# Tuning a minibinder against FlgN

The binder covers a long, helical surface of the flagellar protein FlgN from Candidatus Brocadiales, where leucines, isoleucines and tyrosines lie among charged and polar side chains. The target sequence may represent one domain of the protein.

Target sequence: MENLNTANREEMLSYLTRKQEYYGRILKLTEQQDEAILSNNTEKLNLITTEKENCIQEIKRLDKLNIRAYEELSTNNNRLKQDKQLYPLLNQLQSTITKIQNYDLNSISKLDSSVRNTKGRLNGLNKRMRAQKSMRHQKFLSPRFVDVLH

Starting minibinder, 63 residues: MKNLEKIEENYEKLRGYFRRKIGKLGSEKSGSEGGEEEVKSLKPKFDFFEMIFRDAFILDKIL

Computed backbone of the complex, before any changes:
């Protein structure tokens, strides 16, 4: 076992502790967001959204500032699992991330269902409007928008 | 090892879903309302989704 890992271990512990603090805050903010939506509190929603984005940016910053720890985490599995301090922290982080992912996947599924439902209703209206008049948006629709953007 | 492959597959499926959805909404905004606003609200969620899936992938590899 390399004793150079003692200094790297302390760096890893600090890095993961900070990362868990931010992911934990994101999870709490995500839970508060649901409550704010139900109470129609726009000011709270704006504050929550801003703080979540700040946390996300801080996690990205932590990864960059601790690139050695981040890379070691990606490549060194067995030693980390056997560490009495790192292992509980890794499990805690995984639990927090899983909870956040479940919230995000559910939100995406609800949004996709809403878009499909709206699209179906619009298609029905478009059929009736085509029967009356079929010339809309021809001047604004450019078939080359994708080509121009590249 | 198999969990890592499953996580990678789910990542690529969801990444493809988001890319198609964002592209589709952008294309359909010429013929439907609300598409541009939905794309603006989806992109930050997609960027966060990528970050958190990468972290989940790393942790599953360890644990």

The binder's second helix makes most of the initial contacts. Its Phe48, Met51 and Ile52 cover a patch around target Tyr23, Ile26, Ile56 and Ile97, while its hydrophobic end reaches target Leu73 and Leu90. From the first helix, Leu14 touches target Leu105.

All structures and binding changes here are computed, not measured, and reflect how a structure prediction model rates each variant's interface. Every variant mutates the working design, the best binder up to that point, and is compared with it.

## Variant 1

Phe18→Ile/Ile52→Thr is predicted to impair binding. The model cannot place this binder reliably, so its new contacts are unknown. Phe18 has no stable partner beforehand, but Ile52 nestles among target Tyr23, Ile97, Ile100 and Gln101. A smaller, polar threonine probably suits that largely hydrophobic pocket poorly, though either mutation could contribute. The starting sequence remains the working design.

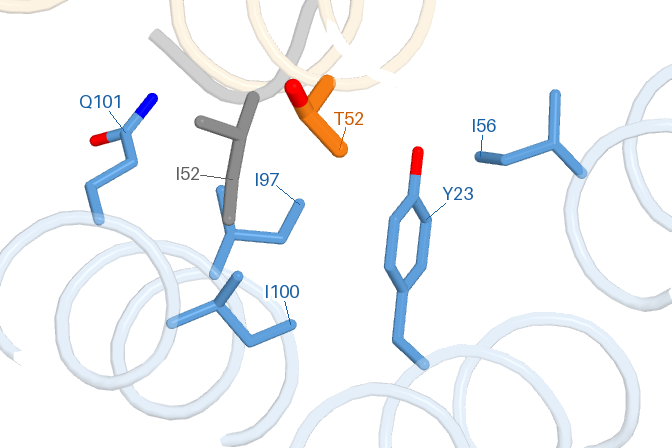
Ile52→Thr beside target Tyr23, Ile56, Ile97, Ile100 and Gln101, with the old side chain gray, the new one orange and target residues blue. The close-ups each come from a single predicted structure, whose polar contacts are dashed; the text goes by what most predictions agree on, which may be fewer bonds.

## Variant 2

Ser30→Trp/Phe48→Asp/Leu59→Met is also predicted to impair binding, again without a trustworthy placement. Ser30 lies in a loop with no lasting target contact, and Leu59 rests against target Leu90, Leu93 and Gln94. The likeliest culprit is Asp48, which puts a charge where an aromatic ring covers target Ile26 and Ile56. None of the three is kept.

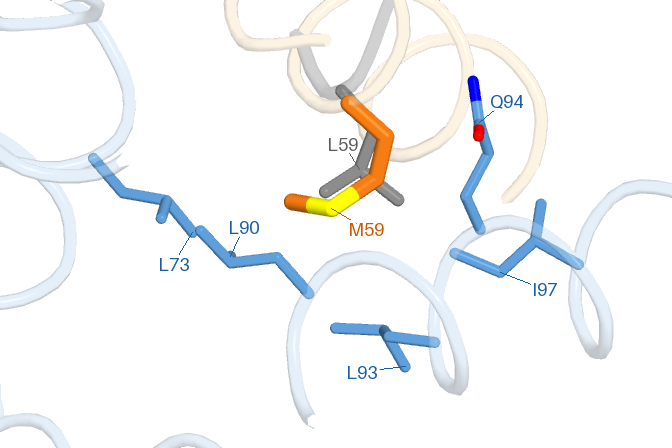
Leu59→Met with target Leu73, Leu90, Leu93, Gln94 and Ile97.

## Variant 3

Ile7→Gln/Gly34→Lys/Lys45→Asp is predicted to improve binding and becomes the working design. Ile7 has no steady partner, whereas the amide of Gln7 hydrogen-bonds to target Gln101. The binder repositions, and its Asp60 gains a hydrogen bond to target Gln94. Positions 34 and 45 make no lasting contact before or after, although replacing glycine may steady the second helix. The credit cannot be divided.

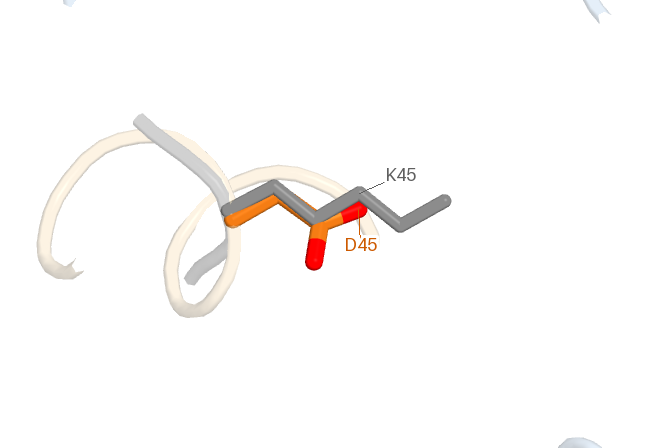
Lys45→Asp, with no target residue near enough to draw.

## Variant 4

Asp47→Glu leaves predicted binding essentially unchanged. Aspartate only grazes target Lys60, while the longer glutamate forms a salt bridge with it. The binder moves, also pairing its Arg54 with target Asp63. Salt bridges often yield little because charged groups must give up water to form them, which may apply here. Asp47 stays.

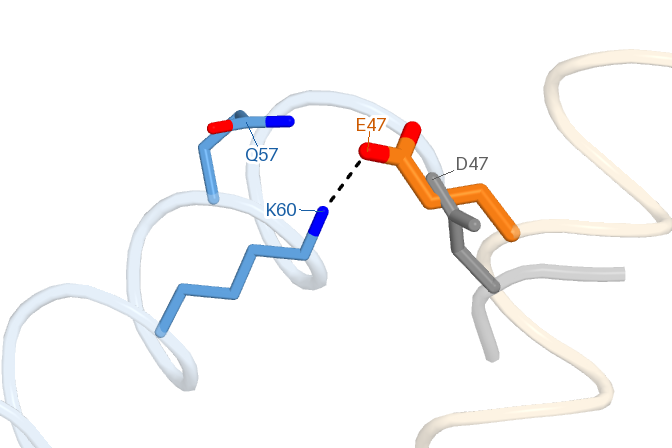
Asp47→Glu with target Gln57 and Lys60.

## Variant 5

Tyr11→Phe is predicted to impair binding, so tyrosine is retained. The mutation removes only a hydroxyl group, and neither ring has a persistent target contact. The binder sits differently afterward, but the contacts do not explain the loss.

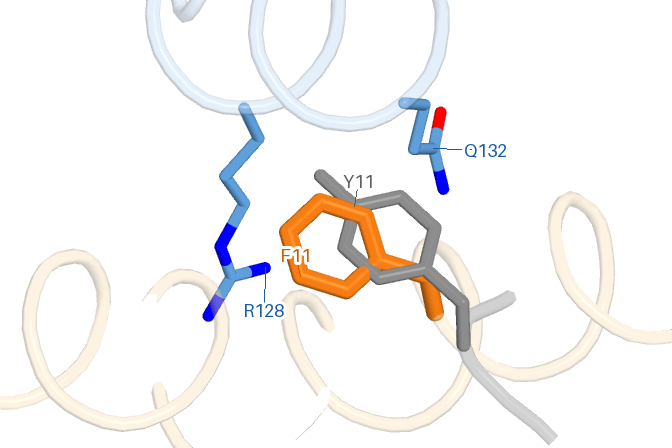
Tyr11→Phe with target Arg128 and Gln132, the old binder overlaid on the new pose.

## Variant 6

With Ser41→Met/Pro44→Val, predicted binding improves, and both mutations enter the working design. Position 41 has no stable contact in either form, and valine, like proline, only brushes target Glu53. As the binder resettles, its Phe48 even loses contact with target Ile100. The benefit may lie within the second helix: proline lacks the backbone NH needed for helical hydrogen bonding, and methionine favors helices more than serine does.

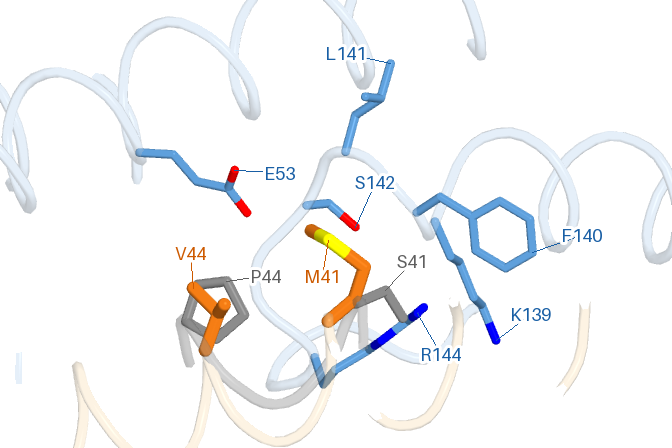
Ser41→Met/Pro44→Val with target Glu53 and the stretch from Lys139 to Ser142, plus Arg144, the old binder overlaid on the new pose.

## Variant 7

Glu37→Lys/Met41→Ser/Asp45→Gln makes no appreciable difference to predicted binding and is set aside. None of these positions engages the target steadily, before or after. In the adjusted placement, binder Phe48 regains target Ile100 while binder Met51 loses target Lys60. That serine can return at no net cost hints that Val44 drives the previous gain, although the other mutations could mask a loss.

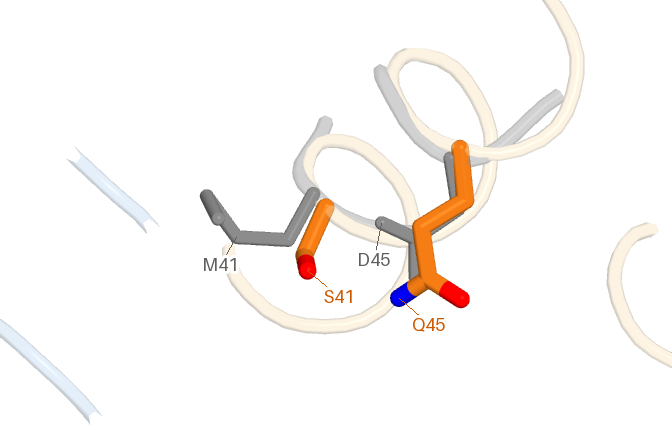
Asp45→Gln/Met41→Ser, with the old binder overlaid on the new pose and no target residue within drawing range.

## Variant 8

Glu37→Val is predicted to improve binding and is carried forward. Glutamate has no lasting partner, but valine tucks against target Thr42, Leu45 and Asn46. The binder shifts, and its Lys40 now hydrogen-bonds to target Asn46 and Thr50 while lying along target Thr49. A compact nonpolar side chain seems to let this part of the helix settle onto the target, extending the interface.

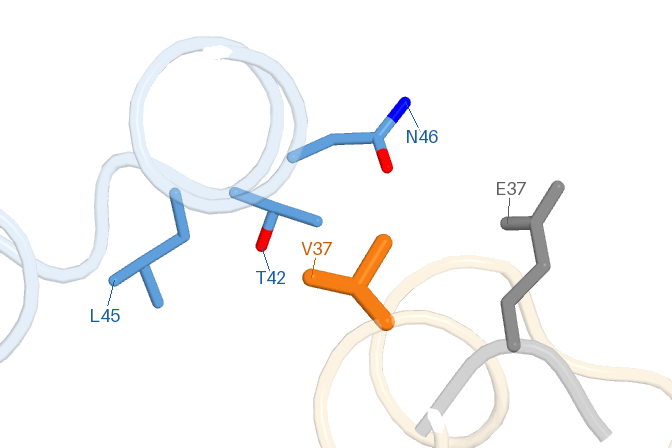
Glu37→Val with target Thr42, Leu45 and Asn46, the old binder overlaid on the new pose.

## Variant 9

For Tyr17→Leu/Glu33→Gln, the prediction is impaired binding. Leucine keeps tyrosine's contact with target Ile108 and adds target Asp112, and binder Phe18 also reaches Ile108. Position 33 skims target Thr42 either way. These added contacts do not account for the decline, which could reflect the lost ring or the lost charge. The working design stands.

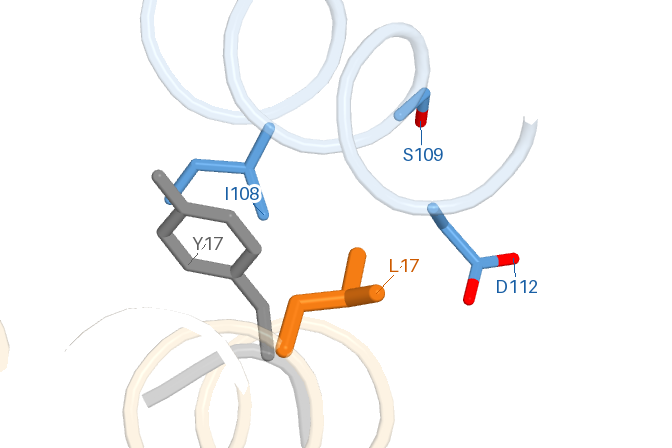
Tyr17→Leu with target Ile108, Ser109 and Asp112, the old binder overlaid on the new pose.

## Variant 10

Phe57→Thr is predicted to impair binding and is dropped. Neither residue holds a steady target contact. Elsewhere, binder Tyr17 gains target Leu111, but binder Gln7 and Phe53 both lose their hold on target Gln101. The ring at position 57 may therefore help support the binder's own structure, keeping other side chains in position.

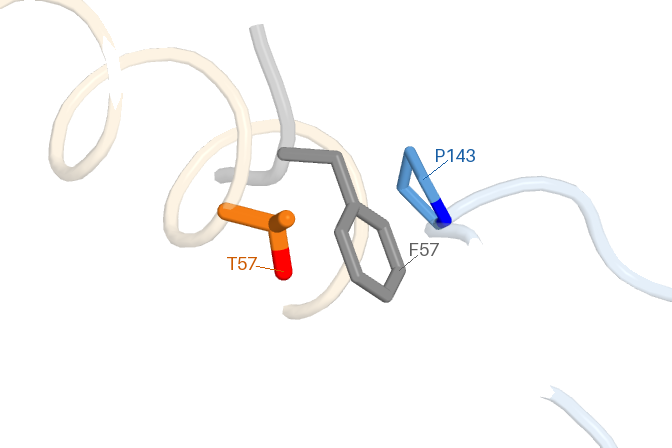
Phe57→Thr with target Pro143.

## Variant 11

Tyr11→Phe/Ile62→Val/Leu63→Lys is predicted to impair binding severely and is discarded. Ile62 fits against target Leu73, Asn77 and Leu80, whereas the shorter valine makes only glancing contacts. Lys63 hydrogen-bonds to target Asn91 and Gln94, with a backbone bond to target Lys81, but gives up leucine's contact with target Tyr87 and Leu90. Binder Gln7 and Phe53 again lose target Gln101.

The new hydrogen bonds probably cannot replace the hydrophobic packing. Phe11, still without a target partner, is unfavorable alone in variant 5 and may share the blame.

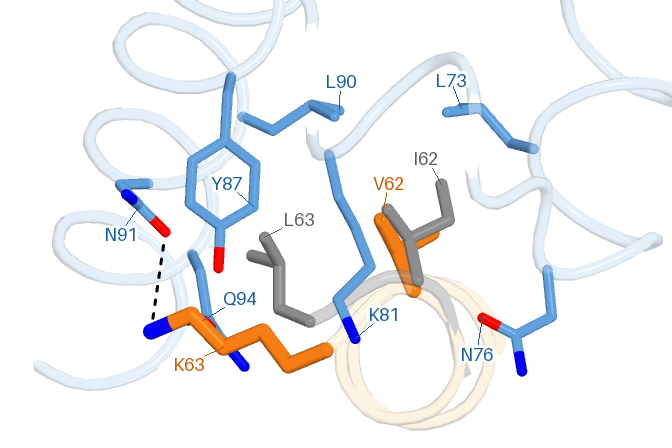
Leu63→Lys/Ile62→Val with target Leu73, Asn76, Lys81, Tyr87, Leu90, Asn91 and Gln94.

## Variant 12

Predicted binding holds about level with Gln7→Leu/Ile62→Phe, and neither mutation is adopted. Leucine cannot reproduce glutamine's hydrogen bond to target Gln101, and binder Asp60 loses its bond to target Gln94. Phe62 keeps target Asn77 and Leu80, trades target Leu73 for Lys81 and Leu90, and forms a backbone hydrogen bond with that lysine. The larger ring may offset the polar losses, or both mutations may matter little.

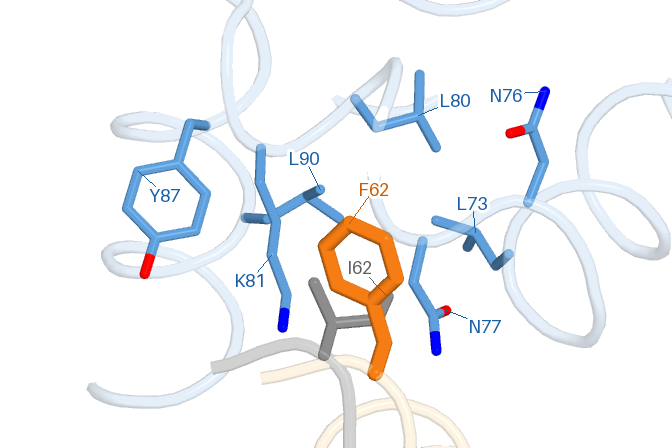
Ile62→Phe with target Leu73, Asn76, Asn77, Leu80, Lys81, Tyr87 and Leu90.

## Variant 13

Leu14→Ile is predicted to impair binding, so leucine stays. Leu14 lies against target Asp104, Leu105 and Ile108, and isoleucine keeps none of these contacts. The binder is displaced, separating its Gln7 and Phe53 from target Gln101. The two side chains are isomers, but isoleucine branches closer to the backbone, a shape that apparently fits this site less well.

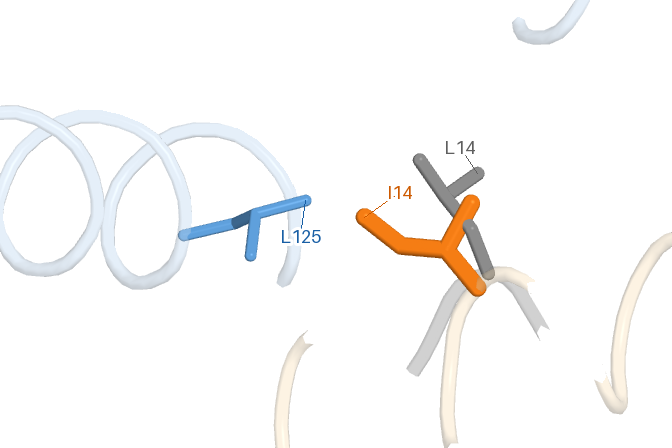
Leu14→Ile with target Leu125, the old binder overlaid on the new pose.

## Variant 14

Ala56→Leu/Lys61→Glu impairs predicted binding and is not kept. Leucine turns alanine's light touch on target Ile97 into firm contact, while glutamate loses lysine's faint contact with target Asn77. The binder moves and its Ile62 gains target Leu90, but its Gln7, Leu14 and Ile52 lose target Gln101, Ile108 and Ile100, respectively. The bulkier Leu56 may wedge the surfaces apart, though the charge reversal could also matter.

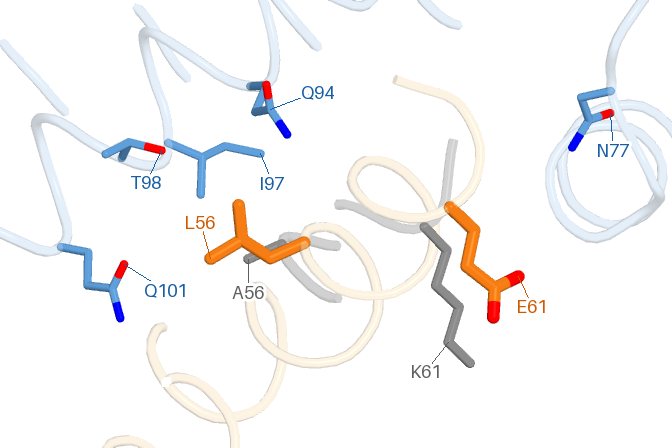
Ala56→Leu/Lys61→Glu with target Asn77, Gln94, Ile97, Thr98 and Gln101.

## Variant 15

Asn10→Phe/Leu14→Val/Lys40→Glu is predicted to impair binding sharply and is rejected. Position 10 still meets target Leu105, but Val14 retains only Ile108 of leucine's target partners. Glu40 loses lysine's hydrogen bonds to target Asn46 and Thr50 and scarcely reaches target Thr49. With the binder repositioned, its Tyr17 gains target Asp112, while its Phe53 and Ile62 lose target Gln101 and Leu80. Weakening anchors on both helices together plausibly explains the large drop.

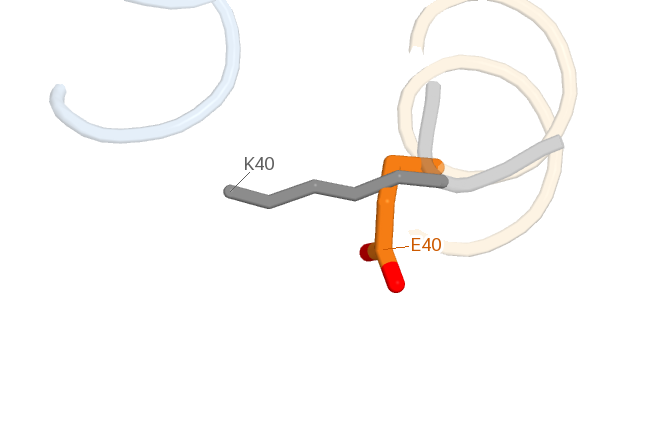
Lys40→Glu, with the old binder overlaid on the new pose and no target residue close enough to show.

## Variant 16

Tyr17→Arg/Glu33→Lys is predicted to impair binding, leaving the working design as it is. Arginine only grazes target Ile108, which tyrosine covers, and position 33 remains marginal at target Thr42. Binder Phe18 and Lys21 move onto target Ile108, with Lys21 forming a salt bridge to target Asp112. However, binder Gln7, Asn10 and Leu14 lose target Gln101, Leu105 and Ile108. Tyr17 may help align the first helix, but as in variant 9, position 33 changes too.

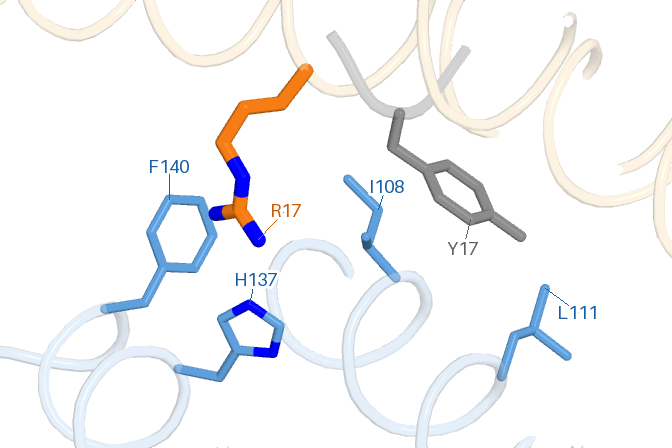
Tyr17→Arg with target Ile108, Leu111, His137 and Phe140.

## Variant 17

Leu4→Ile has little effect on predicted binding, and Leu4 is retained. Neither side chain contacts the target consistently, although the binder shifts and its Ile62 loses target Leu80. The same swap that is costly at position 14 seems tolerated away from the interface.

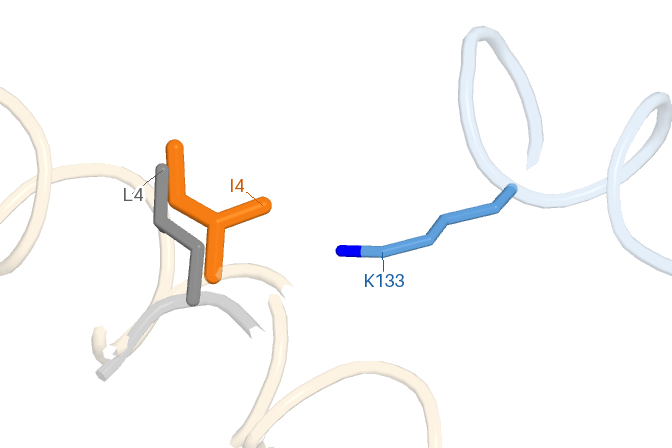
Leu4→Ile with target Lys133, the old binder overlaid on the new pose.

## What the predictions favor

The best design is variant 8, which carries Ile7→Gln/Gly34→Lys/Glu37→Val/Ser41→Met/Pro44→Val/Lys45→Asp. It is predicted to bind far better than the start, with a confidently modelled interface.

Final sequence: MKNLEKQEENYEKLRGYFRRKIGKLGSEKSGSEKGEVEVKMLKVDFDFFEMIFRDAFILDKIL

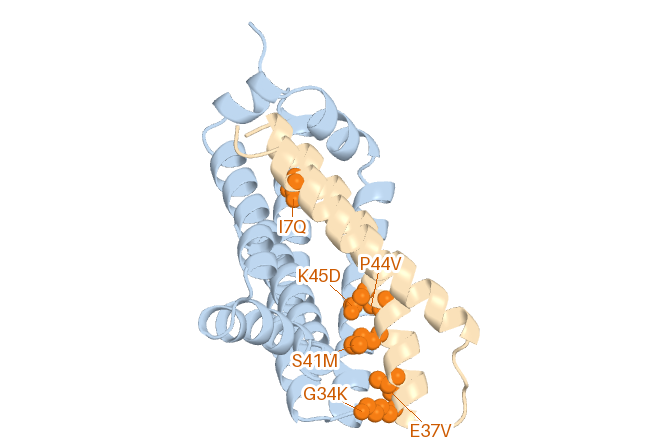
The final complex, with the target pale blue, the binder pale orange and side chains that differ from the start as orange spheres.

The predictions favor a hydrophobic stripe along the binder's second helix. Phe48, Met51 and Ile52 cover the patch around target Tyr23 and Ile56, while Ile58, Leu59, Ile62 and the terminal Leu63 cover the region around target Leu73 and Leu90. Earlier in that helix, compact, nonpolar Val37 meets target Leu45, and Lys40 donates hydrogen bonds to target Asn46 and Thr50. In the final model, binder Met41 and Val44 also lie against the target, and binder Asp55, Asp45 and Asp47 pair with target Lys19, Lys52 and Lys60, respectively.

On the first helix, the predictions favor leucine at position 14, with Tyr17 beside it on target Ile108. Gln7 offers a hydrogen bond to target Gln101, though it may be replaceable. Tyr11 and Phe57 are worth keeping despite having no steady target contact.

The changes to avoid are side chains that branch near the backbone at position 14 and, judging from combined mutations, polar or smaller residues in the hydrophobic stripe, extra bulk at 56, proline at 44 and a negative charge at 40. Added salt bridges alone bring no clear predicted gain on this surface, so preserving the hydrophobic fit comes first.